# Tuning a minibinder against a DinB-like protein

The target was a DinB-like domain-containing protein from Bacteroidota.

Target sequence: MSLVGAAKNEILVVVNQALLDFNHINSESWNEKPNPNQWSRKELLGHLIDSASNNLRRLIVGQYEQGTKIVYHQDEWVSYQNYQEMDIDDLKMLWKLMNEQIARVIGRIPQSKLDNTCDTGKAGVEIHNLVYFIEDYIVHLNYHLKQINDPNFNTHK

Starting minibinder: SLSEATLEAISDVAFRMLLLARQSDDPELKRRAEEYKRIGASGTEEEQIAALRRFLEAFERAAGDDPEMRRYGREMRELLSQ

Every structure described here is a computer model of the two proteins together, and every binding outcome is a prediction from those models, not a measurement.

## Step 1: R16F

R16F produced a large predicted loss. Arg16, on the binder's first helix, had rested against the target's Glu10 and formed a salt bridge with it. The phenylalanine variant could not be placed reliably on the target, plausibly because a nonpolar ring offers a carboxylate neither an opposite charge nor a conventional hydrogen bond.

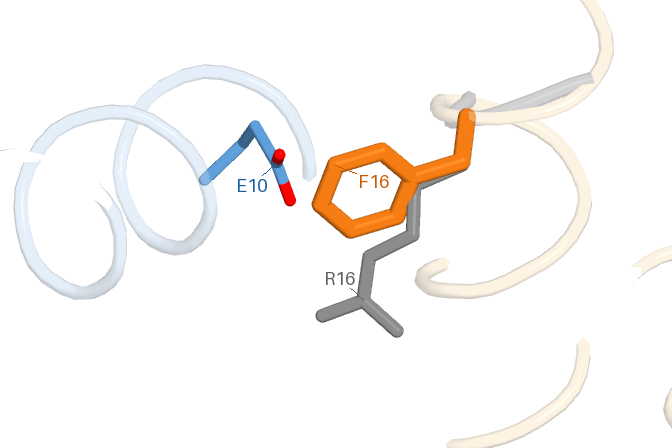
R16F near the target's Glu10, with the variant laid onto the earlier pose; close-ups show the old side chain in gray, the new one in orange and target residues in blue. Dashes in these pictures mark polar contacts in a single prediction; the description keeps to bonds found in a majority of the models.

## Step 2: L18F + Y36F

With L18F + Y36F, the modelled interaction got weaker. On helix 1, Leu18 had brushed the target's Leu3 and Glu135, while Phe18 grazed only Glu135. On helix 2, Phe36 sat more firmly against the target's Met1 than the tyrosine had. The binder's Ile10 also reached Met1, and its Phe15 reached Glu135. Packing was mostly added, so the contacts do not explain the loss.

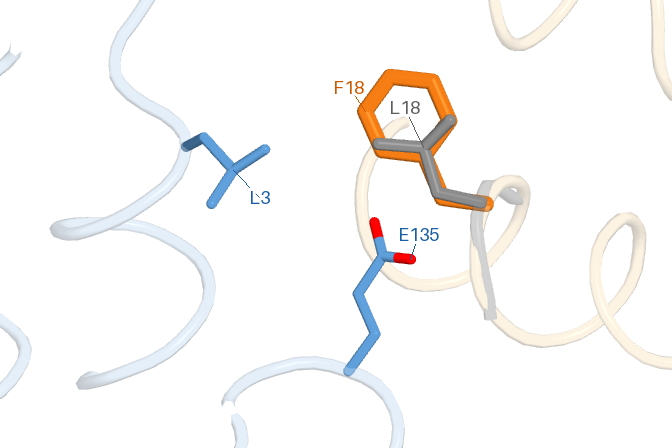
L18F beside the target's Leu3 and Glu135.

## Step 3: R16N + Q48I

The calculation disfavored R16N + Q48I. Asn16 hydrogen-bonded to the target's Glu10, but the salt bridge was gone, as was the hydrogen bond from the binder's Asp12 to the target's Asn9. On helix 3, Ile48 turned a faint contact with the target's Met1 into real packing. Together with step 1, this suggested that position 16 benefits from a positive charge, although Q48I may have contributed to the loss.

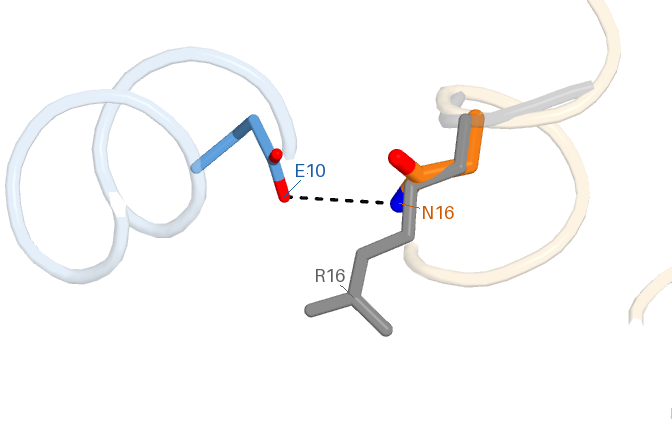
R16N and the target's Glu10.

## Step 4: F15Y + A41L

F15Y + A41L was computed to be strongly unfavorable, and no dependable binding pose emerged. Phe15, on helix 1, had nestled among the target's Leu3, Ala6, Ala7, Glu10, Ile134 and Ile138, while Ala41, on helix 2, lay against the target's Gln111. A hydroxyl may be hard to bury in that mostly nonpolar pocket, or leucine may be too bulky at position 41. The pair could not separate these explanations.

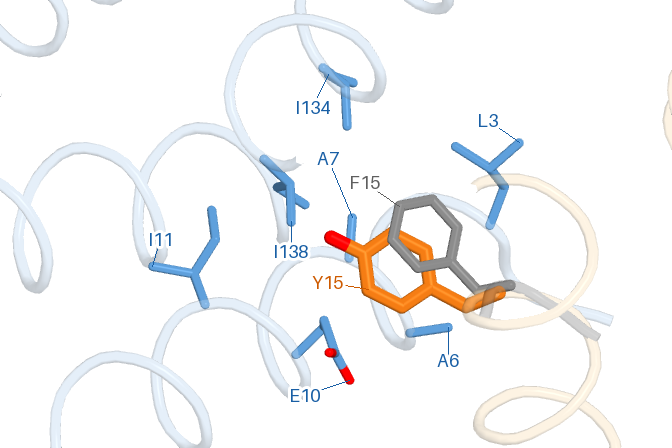
F15Y overlaid on the earlier pose, among the target's Leu3, Ala6, Ala7, Glu10, Ile11, Ile134 and Ile138.

## Step 5: I10L + K37V

The predicted effect of I10L + K37V was sharply negative. Lys37, on helix 2, had both leaned on the target's Leu3 and formed a salt bridge with its Glu135. Val37 packed against Leu3 and Val131 but could not supply the charge, a likely cost. On helix 1, Leu10 gave up isoleucine's faint touch on the target's Met1, Asp12 lost its bond to the target's Asn9, and Arg16 stopped packing against the target's Glu10.

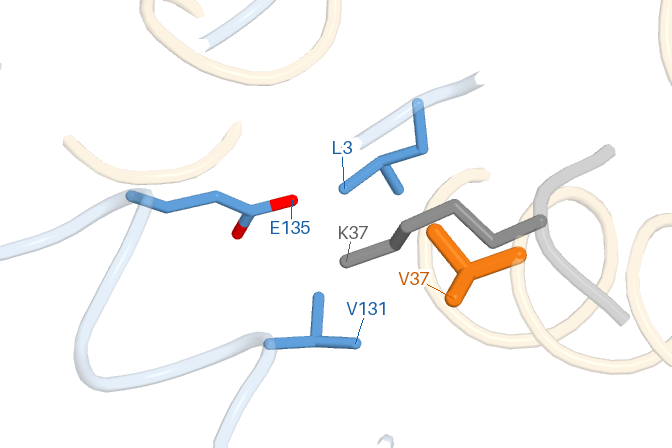
K37V with the target's Leu3, Val131 and Glu135.

## Step 6: L19M + A41N

L19M + A41N made the modelled interaction much weaker. Leu19, on helix 1, had covered the target's Glu135 and Ile138; methionine kept only Glu135, and the binder's Gln23 came away from the target's Val139. Asn41 retained the packing on the target's Gln111 and added a hydrogen bond. Perhaps the lost hydrophobic contacts outweighed that bond, but neither mutation was tested alone.

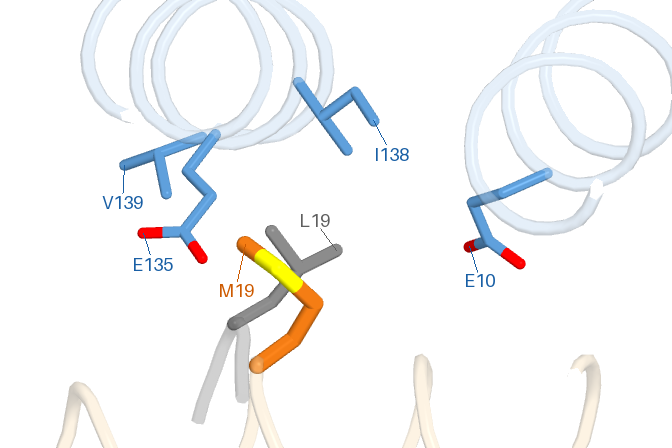
L19M near the target's Glu10, Glu135, Ile138 and Val139.

## Step 7: G40L

G40L gave a predicted gain and was adopted into the working design. Gly40, on helix 2, had made no lasting contact with the target. Leucine reached the target's Met1 and Leu3, and the binder's Ile10 settled against Met1 too. Covering these greasy N-terminal side chains probably helped, and leucine also suits a helix better than glycine does.

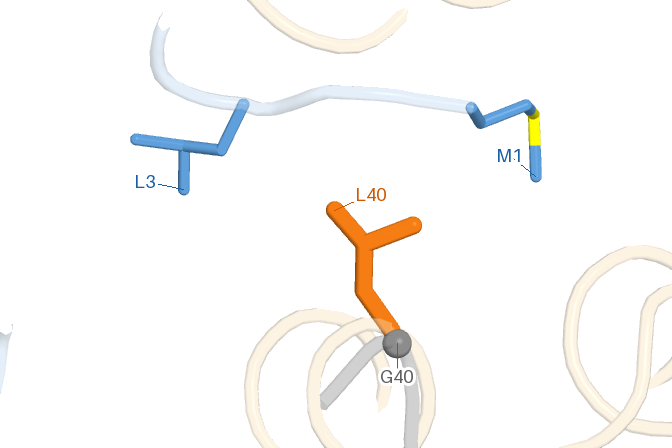
G40L next to the target's Met1 and Leu3.

## Step 8: L19M + K37L

A large predicted loss followed L19M + K37L, and the variant found no convincing pose. The pair replaced both the leucine lying on the target's Glu135 and Ile138 and the lysine paired with Glu135. Each position had already featured in a steep loss, and a nonpolar residue at 37 again ruled out the salt bridge. Either mutation, or both, could have been responsible.

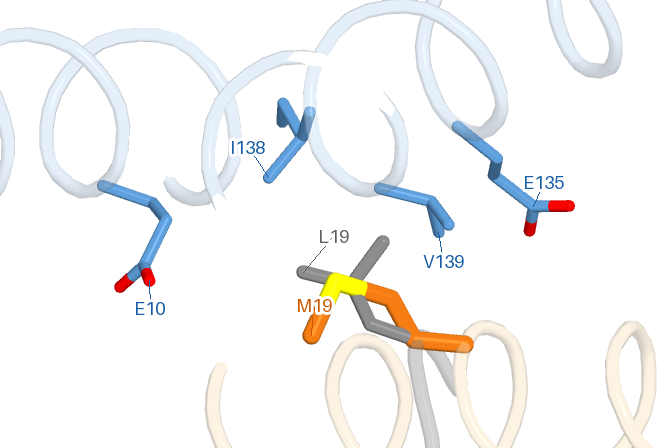
L19M shown with the target's Glu10, Glu135, Ile138 and Val139.

## Step 9: R22H + L52V

The calculation favored R22H + L52V, and both mutations joined the working design. Arg22, on helix 1, had packed against the target's Tyr132, Glu135 and Asp136, with salt bridges to both acids. His22 kept that packing, hydrogen-bonded to the acids instead, and also reached Val139. On helix 3, Val52 just grazed the target's Met1, which Leu52 had not steadily contacted, while the binder's Ile49 let go of it. The compact, polar ring may fit this patch better, though L52V could share the credit.

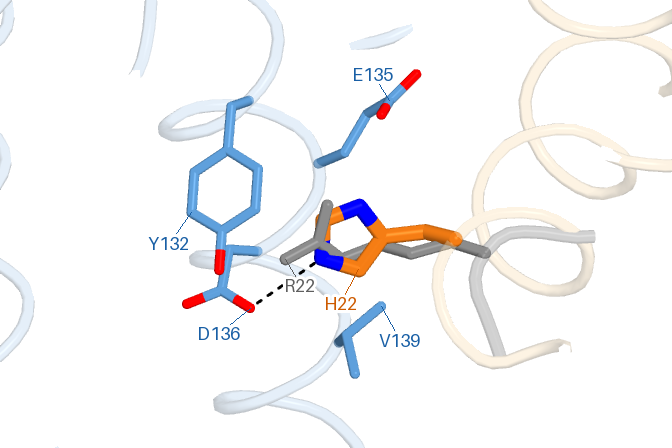
R22H among the target's Tyr132, Glu135, Asp136 and Val139.

## Step 10: F15L + H22E

F15L + H22E was heavily disfavored by the calculation, leaving no trustworthy pose. Leucine would fill less of the pocket that Phe15 occupied between the target's Leu3, Ala6, Ala7, Glu10, Ile134 and Ile138. Glutamate would put a negative charge where His22 had bonded to the target's Glu135 and Asp136. Both were plausible liabilities.

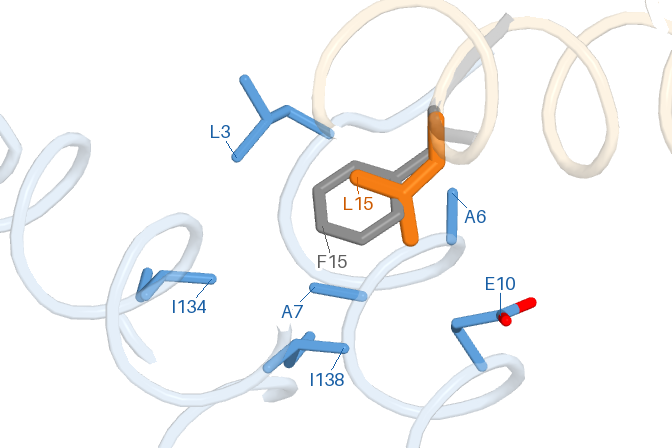
F15L superimposed on the earlier pose, with the target's Leu3, Ala6, Ala7, Glu10, Ile134 and Ile138.

## Step 11: L19E + L40R

For L19E + L40R, the modelled interaction became far weaker, and the binder moved to a different pose. Leu19 had lain across the target's Glu135, Ile138 and Val139, whereas Glu19 merely skimmed Asn35 and Gln38 elsewhere on the target. Arg40 held no stable contact in place of leucine's packing on the target's Met1 and Leu3. Putting charges at these hydrophobic contacts, including an acid beside Glu135, probably made the original site less attractive.

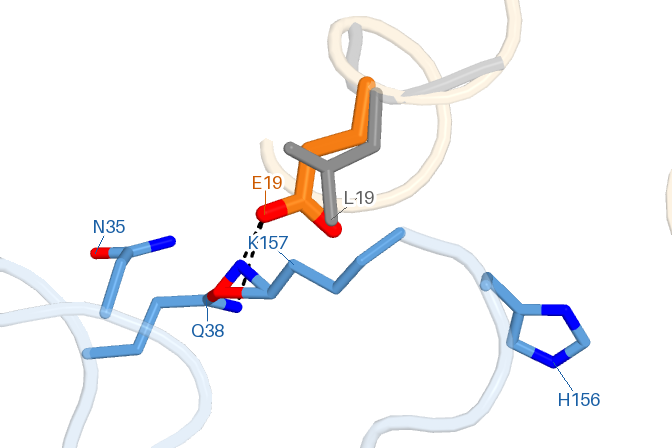
L19E with the old binder laid onto the new pose, near the target's Asn35, Gln38, His156 and Lys157.

## Step 12: S81A

S81A left the predicted interaction essentially unchanged and was not kept. Position 81 lies on helix 4, at the binder's C-terminal end, and neither serine nor alanine engaged the target consistently. Removing the hydroxyl apparently cost the interface nothing.

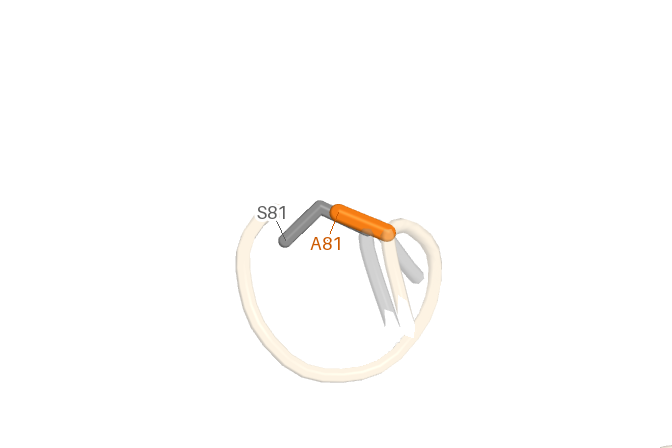
S81A, with no target residue close enough to draw.

## Step 13: D12G + L40E

D12G + L40E was computed to be about neutral, so the working design stayed as it was. Gly12 lost the hydrogen bond to the target's Asn9 and only brushed its Met1. Glu40 traded leucine's packing for a hydrogen bond to the backbone of the target's Leu3. The binder's Glu8 and Ser11 made new contacts with Met1 as its Ile10 and Gln48 withdrew, and its Phe15 lost the target's Ile134. New polar contacts at the target's N-terminus may have offset the losses.

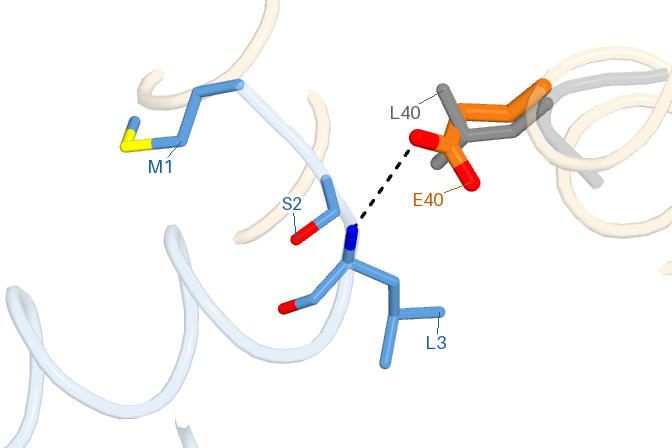
L40E beside the target's Met1, Ser2 and Leu3.

## Step 14: H22E + Y36L

H22E + Y36L had a strongly negative predicted effect. Glu22 still touched the target's Glu135 and Val139, but histidine's hydrogen bonds were gone and its own negative charge sat close to Glu135. Leu36 lost tyrosine's light touch on the target's Met1. Nearby contacts shifted too: the binder's Leu19 slid from the target's Glu135 to its Glu10, the binder's Arg16 stopped packing there, and its Asp12 released the target's Asn9. Charge repulsion was the likeliest cause, consistent with step 10.

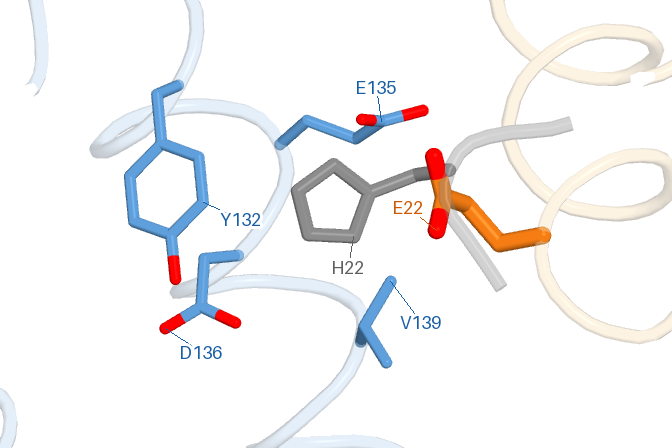
H22E with the target's Tyr132, Glu135, Asp136 and Val139.

## Step 15: L18Q + Q48R

L18Q + Q48R brought a predicted loss. Gln18 formed a hydrogen bond with the target's Glu135, which leucine had only grazed, while Arg48 loosened glutamine's packing on the target's Met1. The binder's Tyr36 and Leu40 gained contacts at the target's N-terminus, but Phe15 lost the target's Leu3 and Ile134, and His22 lost its Val139. As in step 6, a new hydrogen bond seemed not to make up for poorer packing.

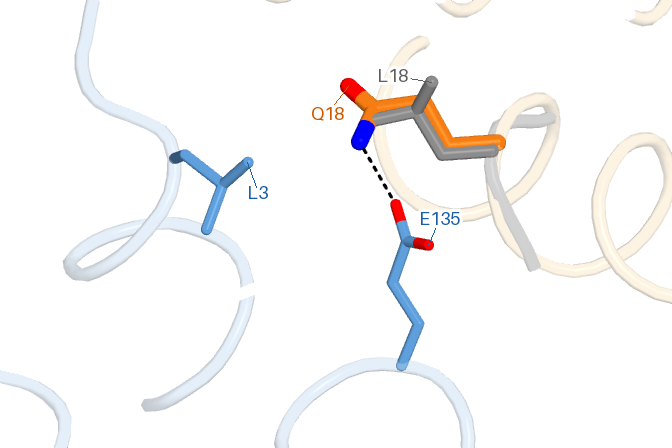
L18Q near the target's Leu3 and Glu135.

## Step 16: F59L + Y72N

With F59L + Y72N, the modelled interaction got stronger, and both mutations were carried forward. Neither position 59, on helix 3, nor position 72, on helix 4, had a persistent contact with the target before or after. Replacing these aromatic residues might have altered how the binder's helices sit together, but the contacts offer no explanation for the gain.

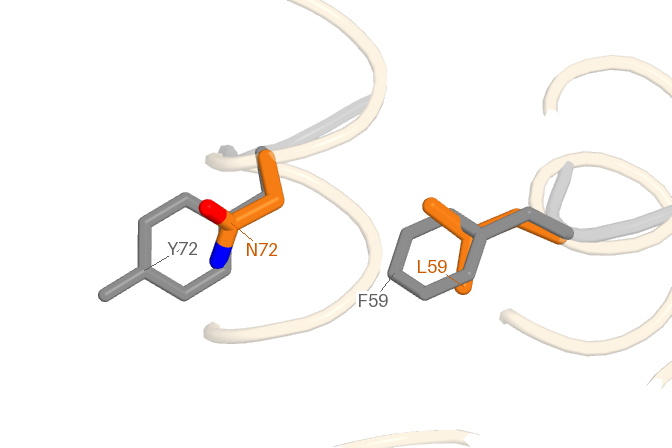
F59L and Y72N, with no target residue near enough to be shown.

## Step 17: S11L + L19Y

The calculation strongly disfavored S11L + L19Y and yielded no reliable pose. Ser11, on helix 1, had touched the target's Met1 and hydrogen-bonded to the backbone of its Ser2, a bond that leucine's side chain cannot make. Tyrosine may also have been too large for the space Leu19 filled against the target's Glu135, Ile138 and Val139. Every replacement of Leu19 had accompanied a large predicted loss, though always with a second mutation.

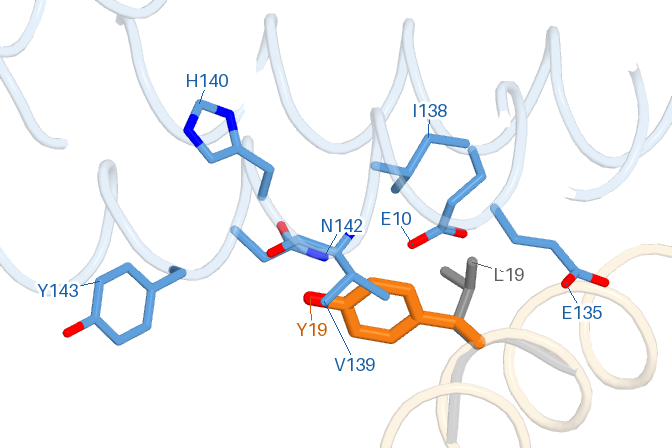
L19Y placed on the earlier pose, with the target's Glu10, Glu135, Ile138, Val139, His140, Asn142 and Tyr143.

## Step 18: L40R

On its own, L40R was computed to be unfavorable and was not kept. Arg40 still lay against the target's Leu3 and hydrogen-bonded to the backbone of Met1 and Ser2. However, it no longer packed on Met1, and neither did the binder's Leu7 or Ile10. The binder's Glu8 did reach Met1, and its Ser11 switched its backbone partner from Ser2 to Met1. Polar contacts apparently compensated less well here than in step 13, where Asp12 had also changed.

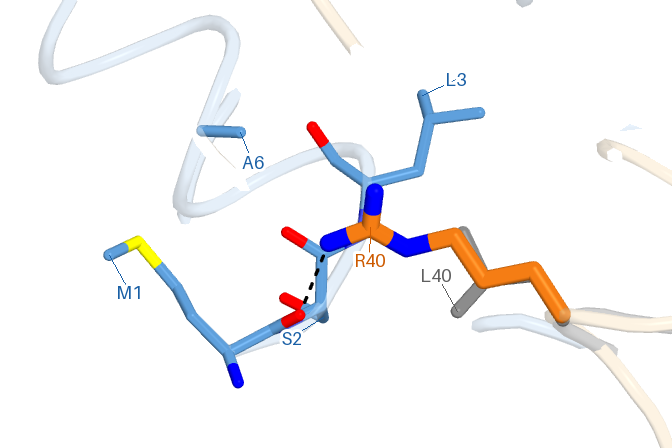
L40R with the target's Met1, Ser2, Leu3 and Ala6.

## What the predictions favor

The best design came from step 16 and carried R22H, G40L, L52V, F59L and Y72N. Its predicted binding was far stronger than that of the starting design, and its interface was modelled with confidence.

Final sequence: SLSEATLEAISDVAFRMLLLAHQSDDPELKRRAEEYKRILASGTEEEQIAAVRRFLEALERAAGDDPEMRRNGREMRELLSQ

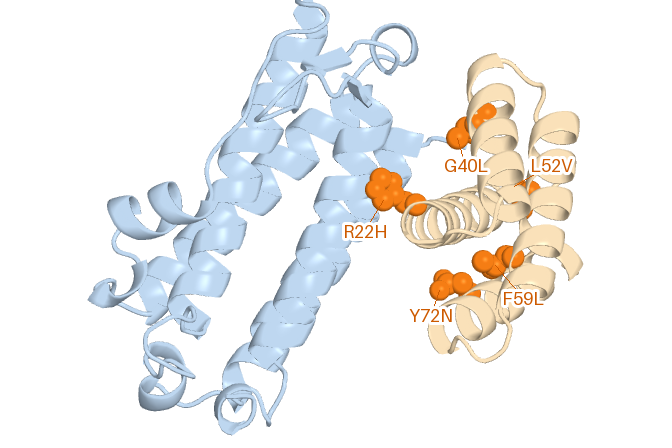
The whole final complex, with the target in pale blue, the binder in pale orange and side chains that differ from the start as orange spheres.

Against this target, the predictions favor a hydrophobic center on the binder's first helix: Phe15 in the pocket lined by the target's Leu3, Ala6, Ala7, Ile134 and Ile138, and Leu19 over its Ile138 and Val139. Around that center, the target's acids call for positive charges or hydrogen-bond donors. The binder's Arg16 pairs with Glu10, its Lys37 with Glu135, and its His22 with Glu135 and Asp136.

At the target's N-terminus, leucine is favored over glycine or arginine at binder position 40, with the binder's Leu7, Ile10, Ser11 and Gln48 helping to surround Met1. Glutamate at 40 was tolerated alongside D12G, so the bond from the binder's Asp12 to the target's Asn9 also appears negotiable.

The calculations argue against acids at binder positions 19 or 22, removing the positive charge at 16 or 37, resizing Phe15 or Leu19, enlarging Ala41, and giving up central packing to gain a hydrogen bond. Most of these warnings come from paired mutations; only R16F, G40L and L40R isolate a predicted effect at the interface.